Biochemist: The target is a glyoxalase/fosfomycin resistance/dioxygenase domain-containing protein from Alphaproteobacteria, and the design is a 63-residue minibinder.

Target sequence: MVRFRKTTPILLAEDVKACAEFWTALGLQVPVTVPEGDGIGFAIIAGDGVELMYQSFSSARAQRPEAVDRVDRSVVFLEVTSLDAVLAALPQTETVVPDHVTDYGAREIYVRDPAGNLIGFSQFGWQE

Starting binder: GVSPAELLEAHRILKEYLRDNRGVVKEGDILVVPVDRAELFIIFERDGNNFVLIDSIKREDDQ

Co-folded model of the target and the binder:
């Protein structure tokens, strides 16, 4: 029987520092970084039951050269307690799907992180 | 360098240490984290609420 201990997405980015700053603006922490030149090669983003990693393309290429060019952008979906708090804290970024109420009783917005991933924020149990 | 698995393990160890030793680790402190599974020491410097990897040292050879 396969047993899993933990899942942690690793998202590739040209500018890991910008990605980390996106999440710290939203109140998550960056407990661990690995420097790379004047920038960051690797960062752990954590808080509130969320854990993500960002890795620079050059760092990823040094570790997994045969796999890096096969990785595309991802979608990350986050349930939040207050979409208003997200909107107040959200850094300037591309809004892909504007703030809206869904058919299943949630209020949601989708934006891009600095790496171009799609980040969805959803407040369930929304009542107008 | 240091793999995702080694970093995640080091982060787990740091969280346990900080939980047990609140207020002991100060800005600029150097922490040596043994990642026994990889026979590796990861060396961090405390920078605000973050730990910045500054070195990693393979323990004795495994060859």

Where do they meet?

Structural biologist: On a largely hydrophobic stretch of target sheet. The binder's first helix lies over the target's Ile10, Phe42, Ile44 and Met53, while its third strand runs alongside target residues Val30 to Pro35. Every structure and outcome here comes from computational prediction, not from an experiment.

Biochemist: What does Pro4→Tyr + Leu14→Arg do to the binder?

Structural biologist: It is predicted to bind worse. Pro4 originally rests on the target's Ile10, Phe42 and Met53, while Leu14 only grazes target Val32. Tyrosine may be too bulky, but the mutant cannot be placed reliably, so the start remains our baseline.

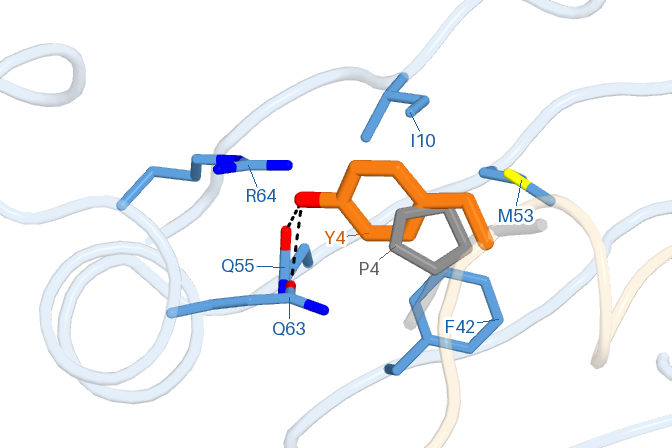
Pro4→Tyr, with the old side chain gray, the new one orange, and target residues including Ile10, Phe42 and Met53 blue. These views use one predicted model apiece and draw its polar contacts as dashes; the text goes by what most predictions agree on, which may be fewer bonds.

Biochemist: And Leu7→Trp + Asn49→Leu?

Structural biologist: Computed binding drops sharply, leaving no dependable pose. In the baseline, Leu7 nestles against the target's Val34, Phe42 and Met53, and loop residue Asn49 brushes target Pro31. Tryptophan might overcrowd the helix face, though either mutation could be responsible.

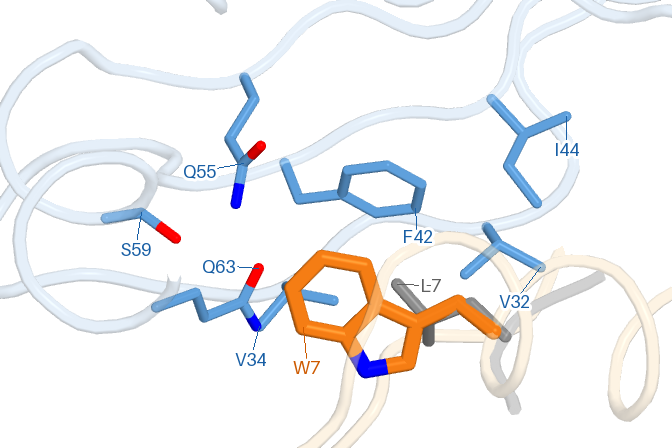
Leu7→Trp near target Val34, Phe42 and Ile44.

Biochemist: What about His11→Trp + Phe51→Thr?

Structural biologist: This mutant is predicted to bind more weakly. On the helix, Trp11 keeps histidine's contacts with target Pro31 and Ile44 and hydrogen-bonds to target Glu51, but loses Val32. Thr51 trades backbone pairing with target Pro31 and Thr33 for a bond to Val30's backbone, possibly loosening the strand.

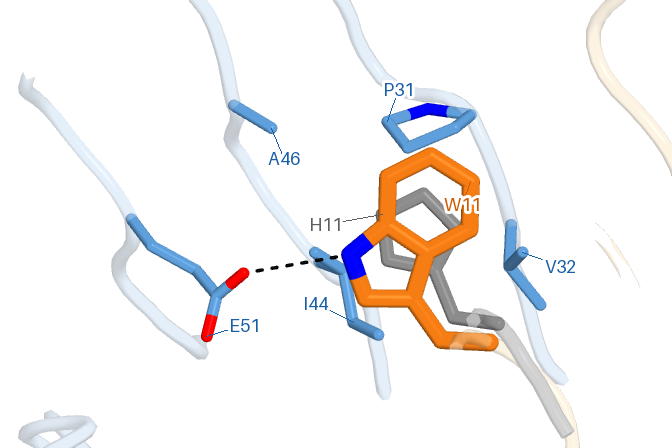
His11→Trp beside target Pro31, Val32, Ile44 and Glu51.

Biochemist: How does Val2→Pro + Leu53→Tyr fare?

Structural biologist: It is predicted to bind better and becomes the baseline. Position 2 keeps its backbone bond to target Gln63, and position 53 still pairs with target Thr33 and touches Val34. The binder's Asn50 gains hydrogen bonds and packing with Thr33, which may help, although its Phe44 loses packing against target Val32.

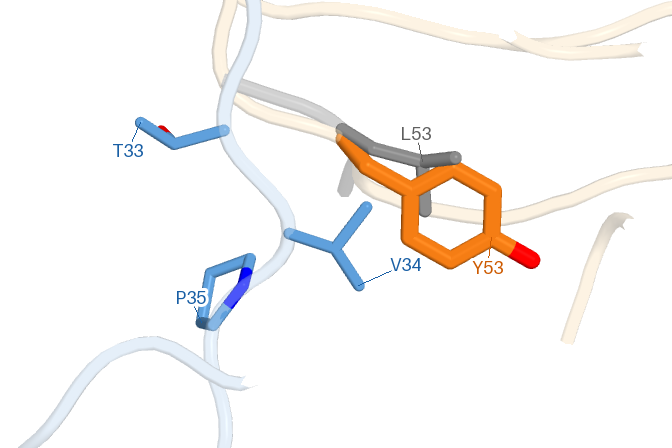
Leu53→Tyr alongside target Thr33, Val34 and Pro35.

Biochemist: From there, Asn49→Val + Val52→Ile?

Structural biologist: Predicted binding is far worse. Asn49 only skims the target's Val30 and Pro31, while Val52 leans on its Pro35. The mutant has no trustworthy placement, so the cause is unclear.

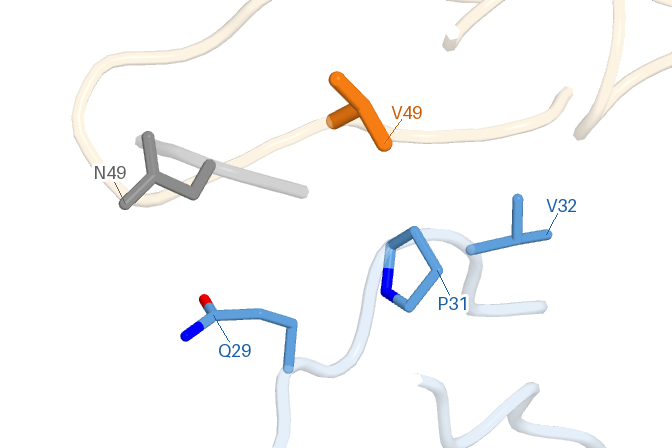
Asn49→Val, overlaid on the earlier pose, near target Gln29, Pro31 and Val32.

Biochemist: What happens with Phe51→Arg + Tyr53→Thr?

Structural biologist: Computed binding goes down steeply. Both positions lose their backbone pairing and the binder shifts, leaving Arg51 against target Val30 and Thr53 hydrogen-bonded to target Thr33. The binder's Asn50 also releases Thr33. Disrupted strand pairing is a plausible cause.

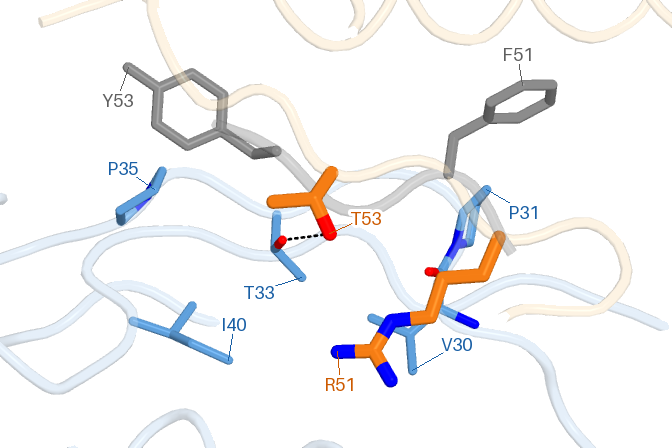
Phe51→Arg + Tyr53→Thr near target Val30, Pro31 and Thr33, with the old binder overlaid on the new pose.

Biochemist: And Arg22→Pro + Asp62→Leu?

Structural biologist: The pair is predicted to be advantageous and is carried forward. Both sit in loops with no stable target contact before or after, so the contacts don't explain the gain.

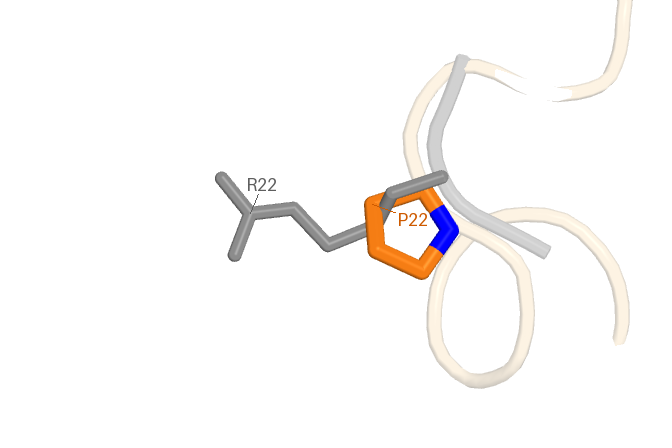
Arg22→Pro, with no target residue close enough to draw.

Biochemist: What of His11→Met + Phe51→Tyr?

Structural biologist: It is predicted to bind worse. Met11 still meets target Pro31, Val32 and Ile44, and Tyr51 preserves the pairing. Despite some new packing elsewhere, binder Leu8 loses target Thr8 and binder Arg37 approaches the like-charged target Arg5, either of which might cost something.

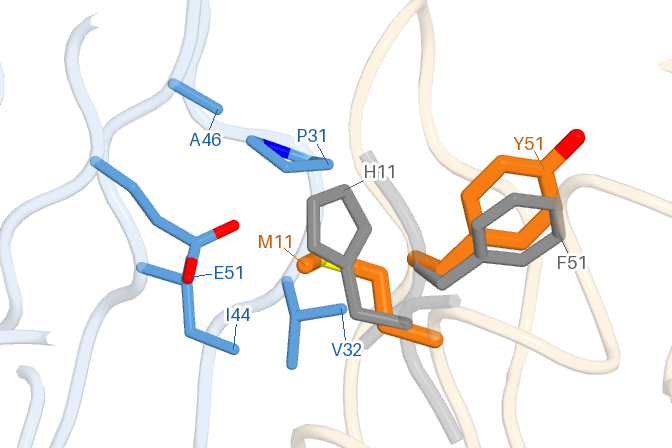
His11→Met + Phe51→Tyr with target Pro31, Val32 and Ile44.

Biochemist: Suppose it is His11→Met + Tyr53→Thr instead?

Structural biologist: Computed binding again goes down. Both positions retain their contacts, and Thr53 adds a bond to the backbone of target Thr33. Binder Leu8 leaves target Thr8 in both methionine mutants, but neither isolates methionine's effect.

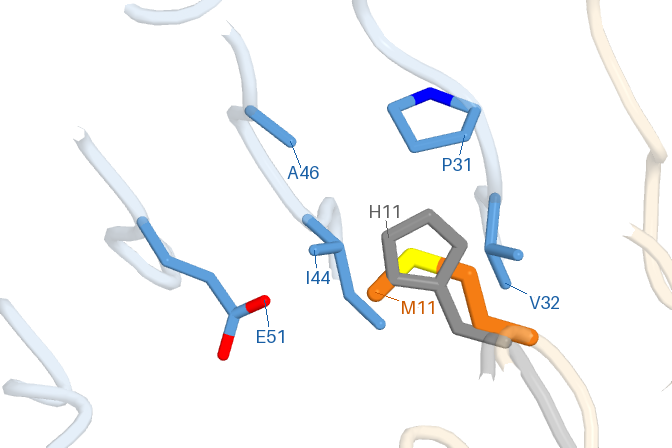
His11→Met facing target Pro31, Val32 and Ile44.

Biochemist: How about Pro4→Glu + His11→Ile?

Structural biologist: That is predicted to be very damaging. Glu4 keeps proline's contacts and forms a salt bridge with target Arg64, but brings a charge onto a hydrophobic patch, which may be costly. Ile11 holds target Val32 while losing Pro31 and Ile44, and binder Leu7 slips off target Val34.

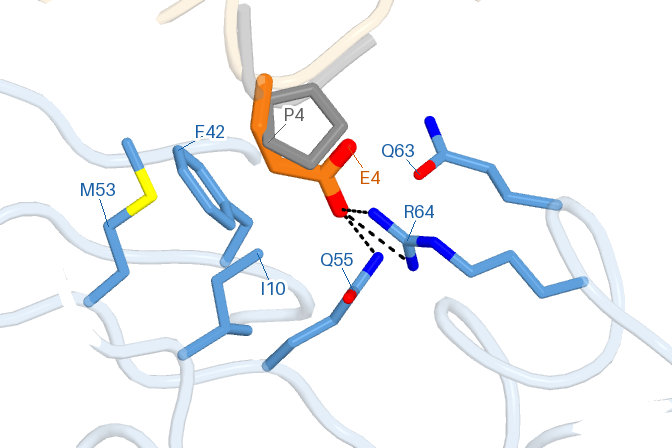
Pro4→Glu among target Ile10, Phe42, Met53 and Arg64.

Biochemist: And Pro4→Ile + Phe51→Ile?

Structural biologist: It is predicted to bind far more weakly. Both positions keep their partners, and only binder Leu8's contact with target Thr8 disappears, which hardly explains so large a fall. Proline's compact ring or the aromatic at 51 may supply something isoleucine cannot.

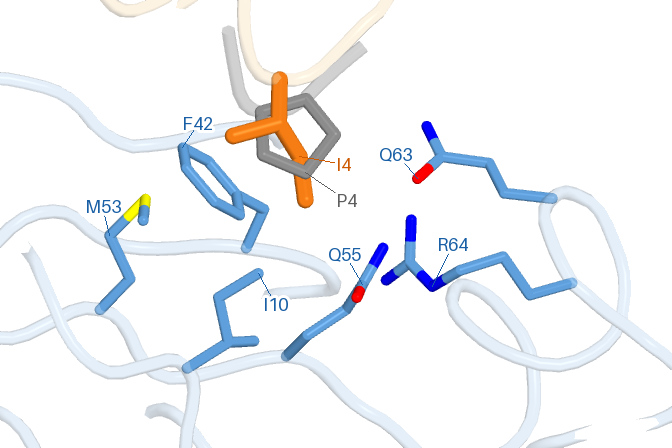
Pro4→Ile against target Ile10, Phe42 and Met53.

Biochemist: What does Pro2→Glu + Tyr53→Gln give?

Structural biologist: Weaker predicted binding, although contacts with target Gln63, Thr33 and Val34 persist. Replacing two rings with flexible polar side chains might matter, but the contacts offer no explanation.

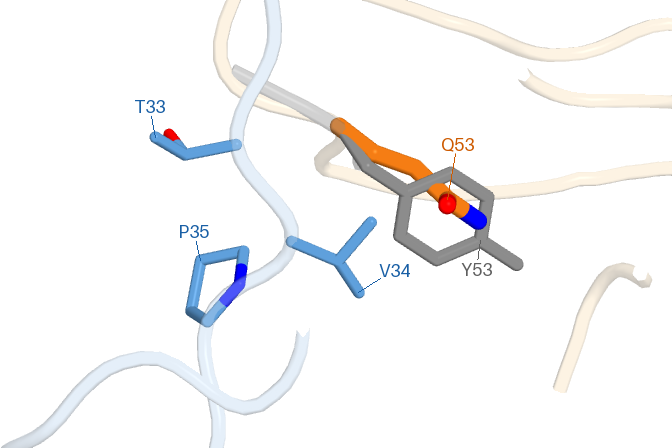
Tyr53→Gln next to target Thr33, Val34 and Pro35.

Biochemist: What about Asn50→Thr + Phe51→Trp?

Structural biologist: This mutant is predicted to bind more tightly and becomes the baseline. Asn50 is by now only in light contact, whereas Thr50 hydrogen-bonds to the backbone of target Val30 and sits against Val32 and Thr33. Trp51 maintains the pairing, and Tyr53 reaches target Pro35. Threonine's branched side chain suits strands, though the credit cannot be divided.

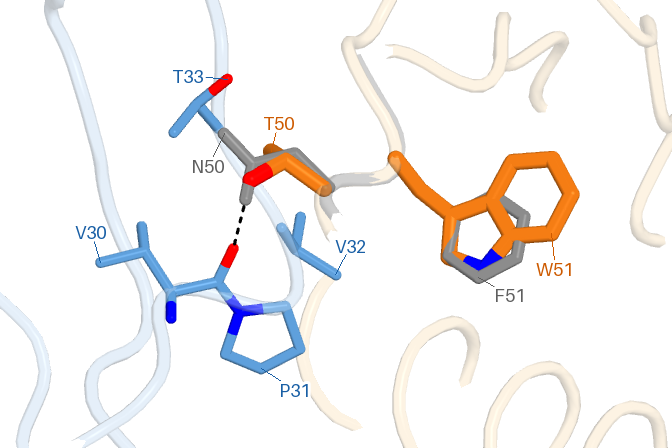
Asn50→Thr + Phe51→Trp along target Val30, Pro31, Val32 and Thr33.

Biochemist: And Thr50→Ser + Trp51→Gln?

Structural biologist: Computed binding falls a long way. Neither new residue holds a lasting contact, and the damage spreads: binder Val52 loses target Pro35, and Tyr53 loses target Thr33 and Val34. Serine and glutamine may support this strand less well.

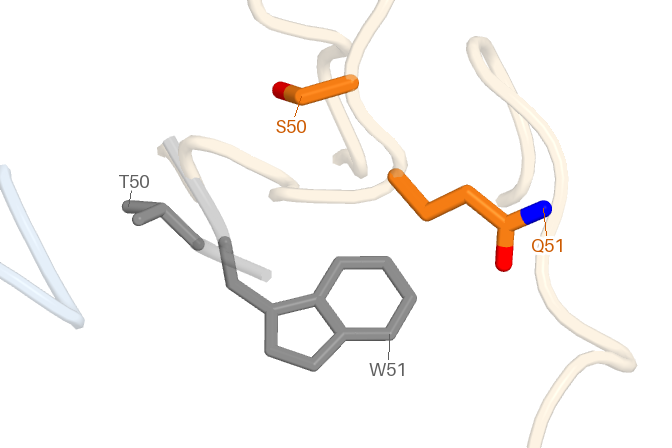
Thr50→Ser + Trp51→Gln, with the old binder overlaid on the new pose and no target residue near enough to draw.

Biochemist: How does Phe44→Met + Val52→Ala do?

Structural biologist: It is predicted to bind worse. Met44, on the second strand, engages target Val32 more than phenylalanine does. However, Ala52 merely grazes target Thr33, and both it and Tyr53 lose target Pro35, perhaps outweighing that gain.

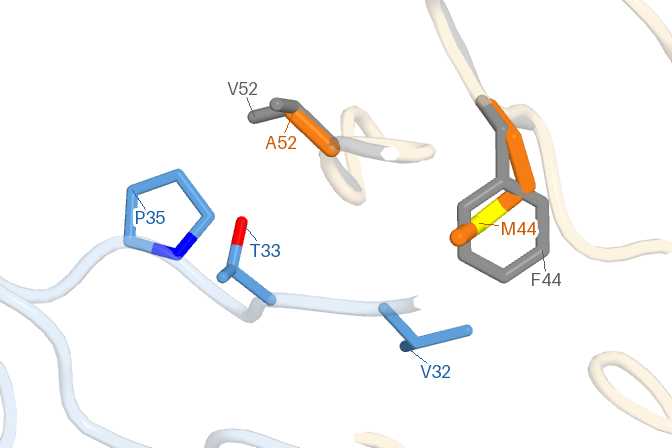
Phe44→Met + Val52→Ala around target Val32, Thr33 and Pro35.

Biochemist: What happens with His11→Val + Asn49→Met?

Structural biologist: The pair is predicted to be damaging. Val11 keeps target Pro31 and Val32 but seems too short to reach Ile44. Met49 stays as peripheral as asparagine, and binder Tyr53 loses target Pro35.

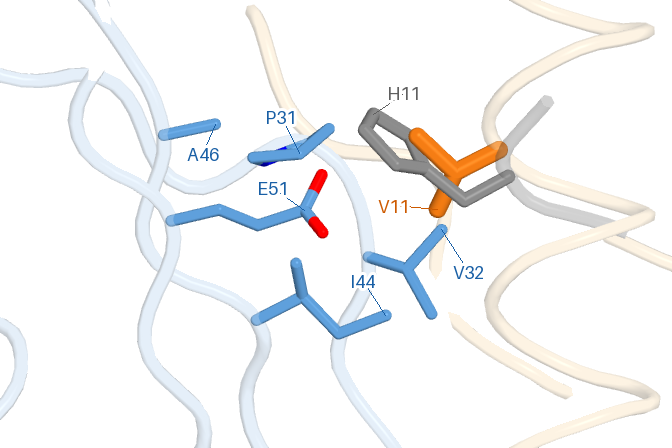
His11→Val near target Pro31, Val32 and Ile44.

Biochemist: And His11→Tyr + Tyr53→Ala?

Structural biologist: It is predicted to be tolerated, with binding about unchanged, so the baseline stays. Tyr11 keeps histidine's partners and adds target Ala46. Ala53 retains target Thr33 and Val34 but loses Pro35, and binder Lys15 nears the like-charged target Lys6. Gains and losses may cancel.

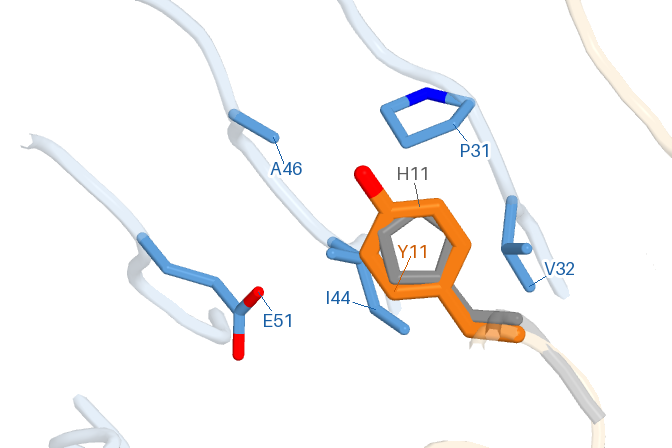
His11→Tyr beside target Pro31, Val32, Ile44 and Ala46.

Biochemist: Which design comes out best overall?

Structural biologist: The one carrying Val2→Pro + Arg22→Pro + Asn50→Thr + Phe51→Trp + Leu53→Tyr + Asp62→Leu. It is predicted to bind far better than the start, with a confidently modelled interface.

Its sequence: GPSPAELLEAHRILKEYLRDNPGVVKEGDILVVPVDRAELFIIFERDGNTWVYIDSIKREDLQ

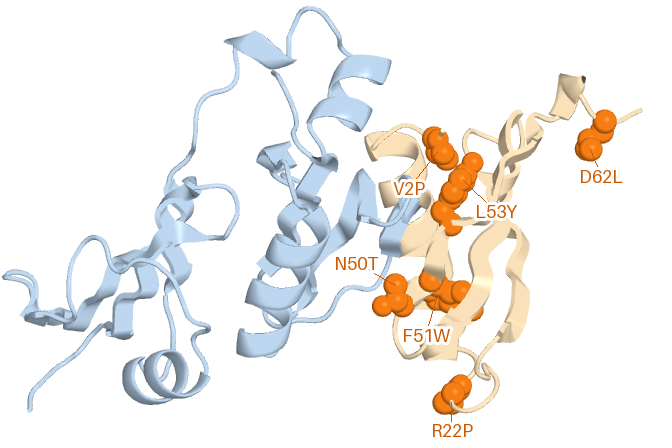
The final complex, with the target pale blue, the binder pale orange, and side chains that differ from the start as orange spheres.

Biochemist: So what does this target want from a binder?

Structural biologist: The predictions favor a closely fitting helix and a paired strand, though mutations come in pairs, so individual preferences are inferences. On the helix, they favor compact Pro4 against target Ile10, Phe42 and Met53, leucines at 7 and 8, and histidine, or perhaps tyrosine, at 11 to span target Pro31, Val32 and Ile44. Just ahead of the helix, Pro2's backbone bonds to target Gln63.

On the strand, they favor threonine at 50, an aromatic at 51, valine at 52 against target Pro35, and tyrosine at 53, although alanine there is tolerated alongside Tyr11. The backbones of 51 and 53 should stay paired with the target's Pro31 to Thr33 edge. The predictions argue against bulk or charge at 4, tryptophan at 7, valine or isoleucine at 11, and polar, nonaromatic residues at 51, which accompany lost strand pairing each time they appear.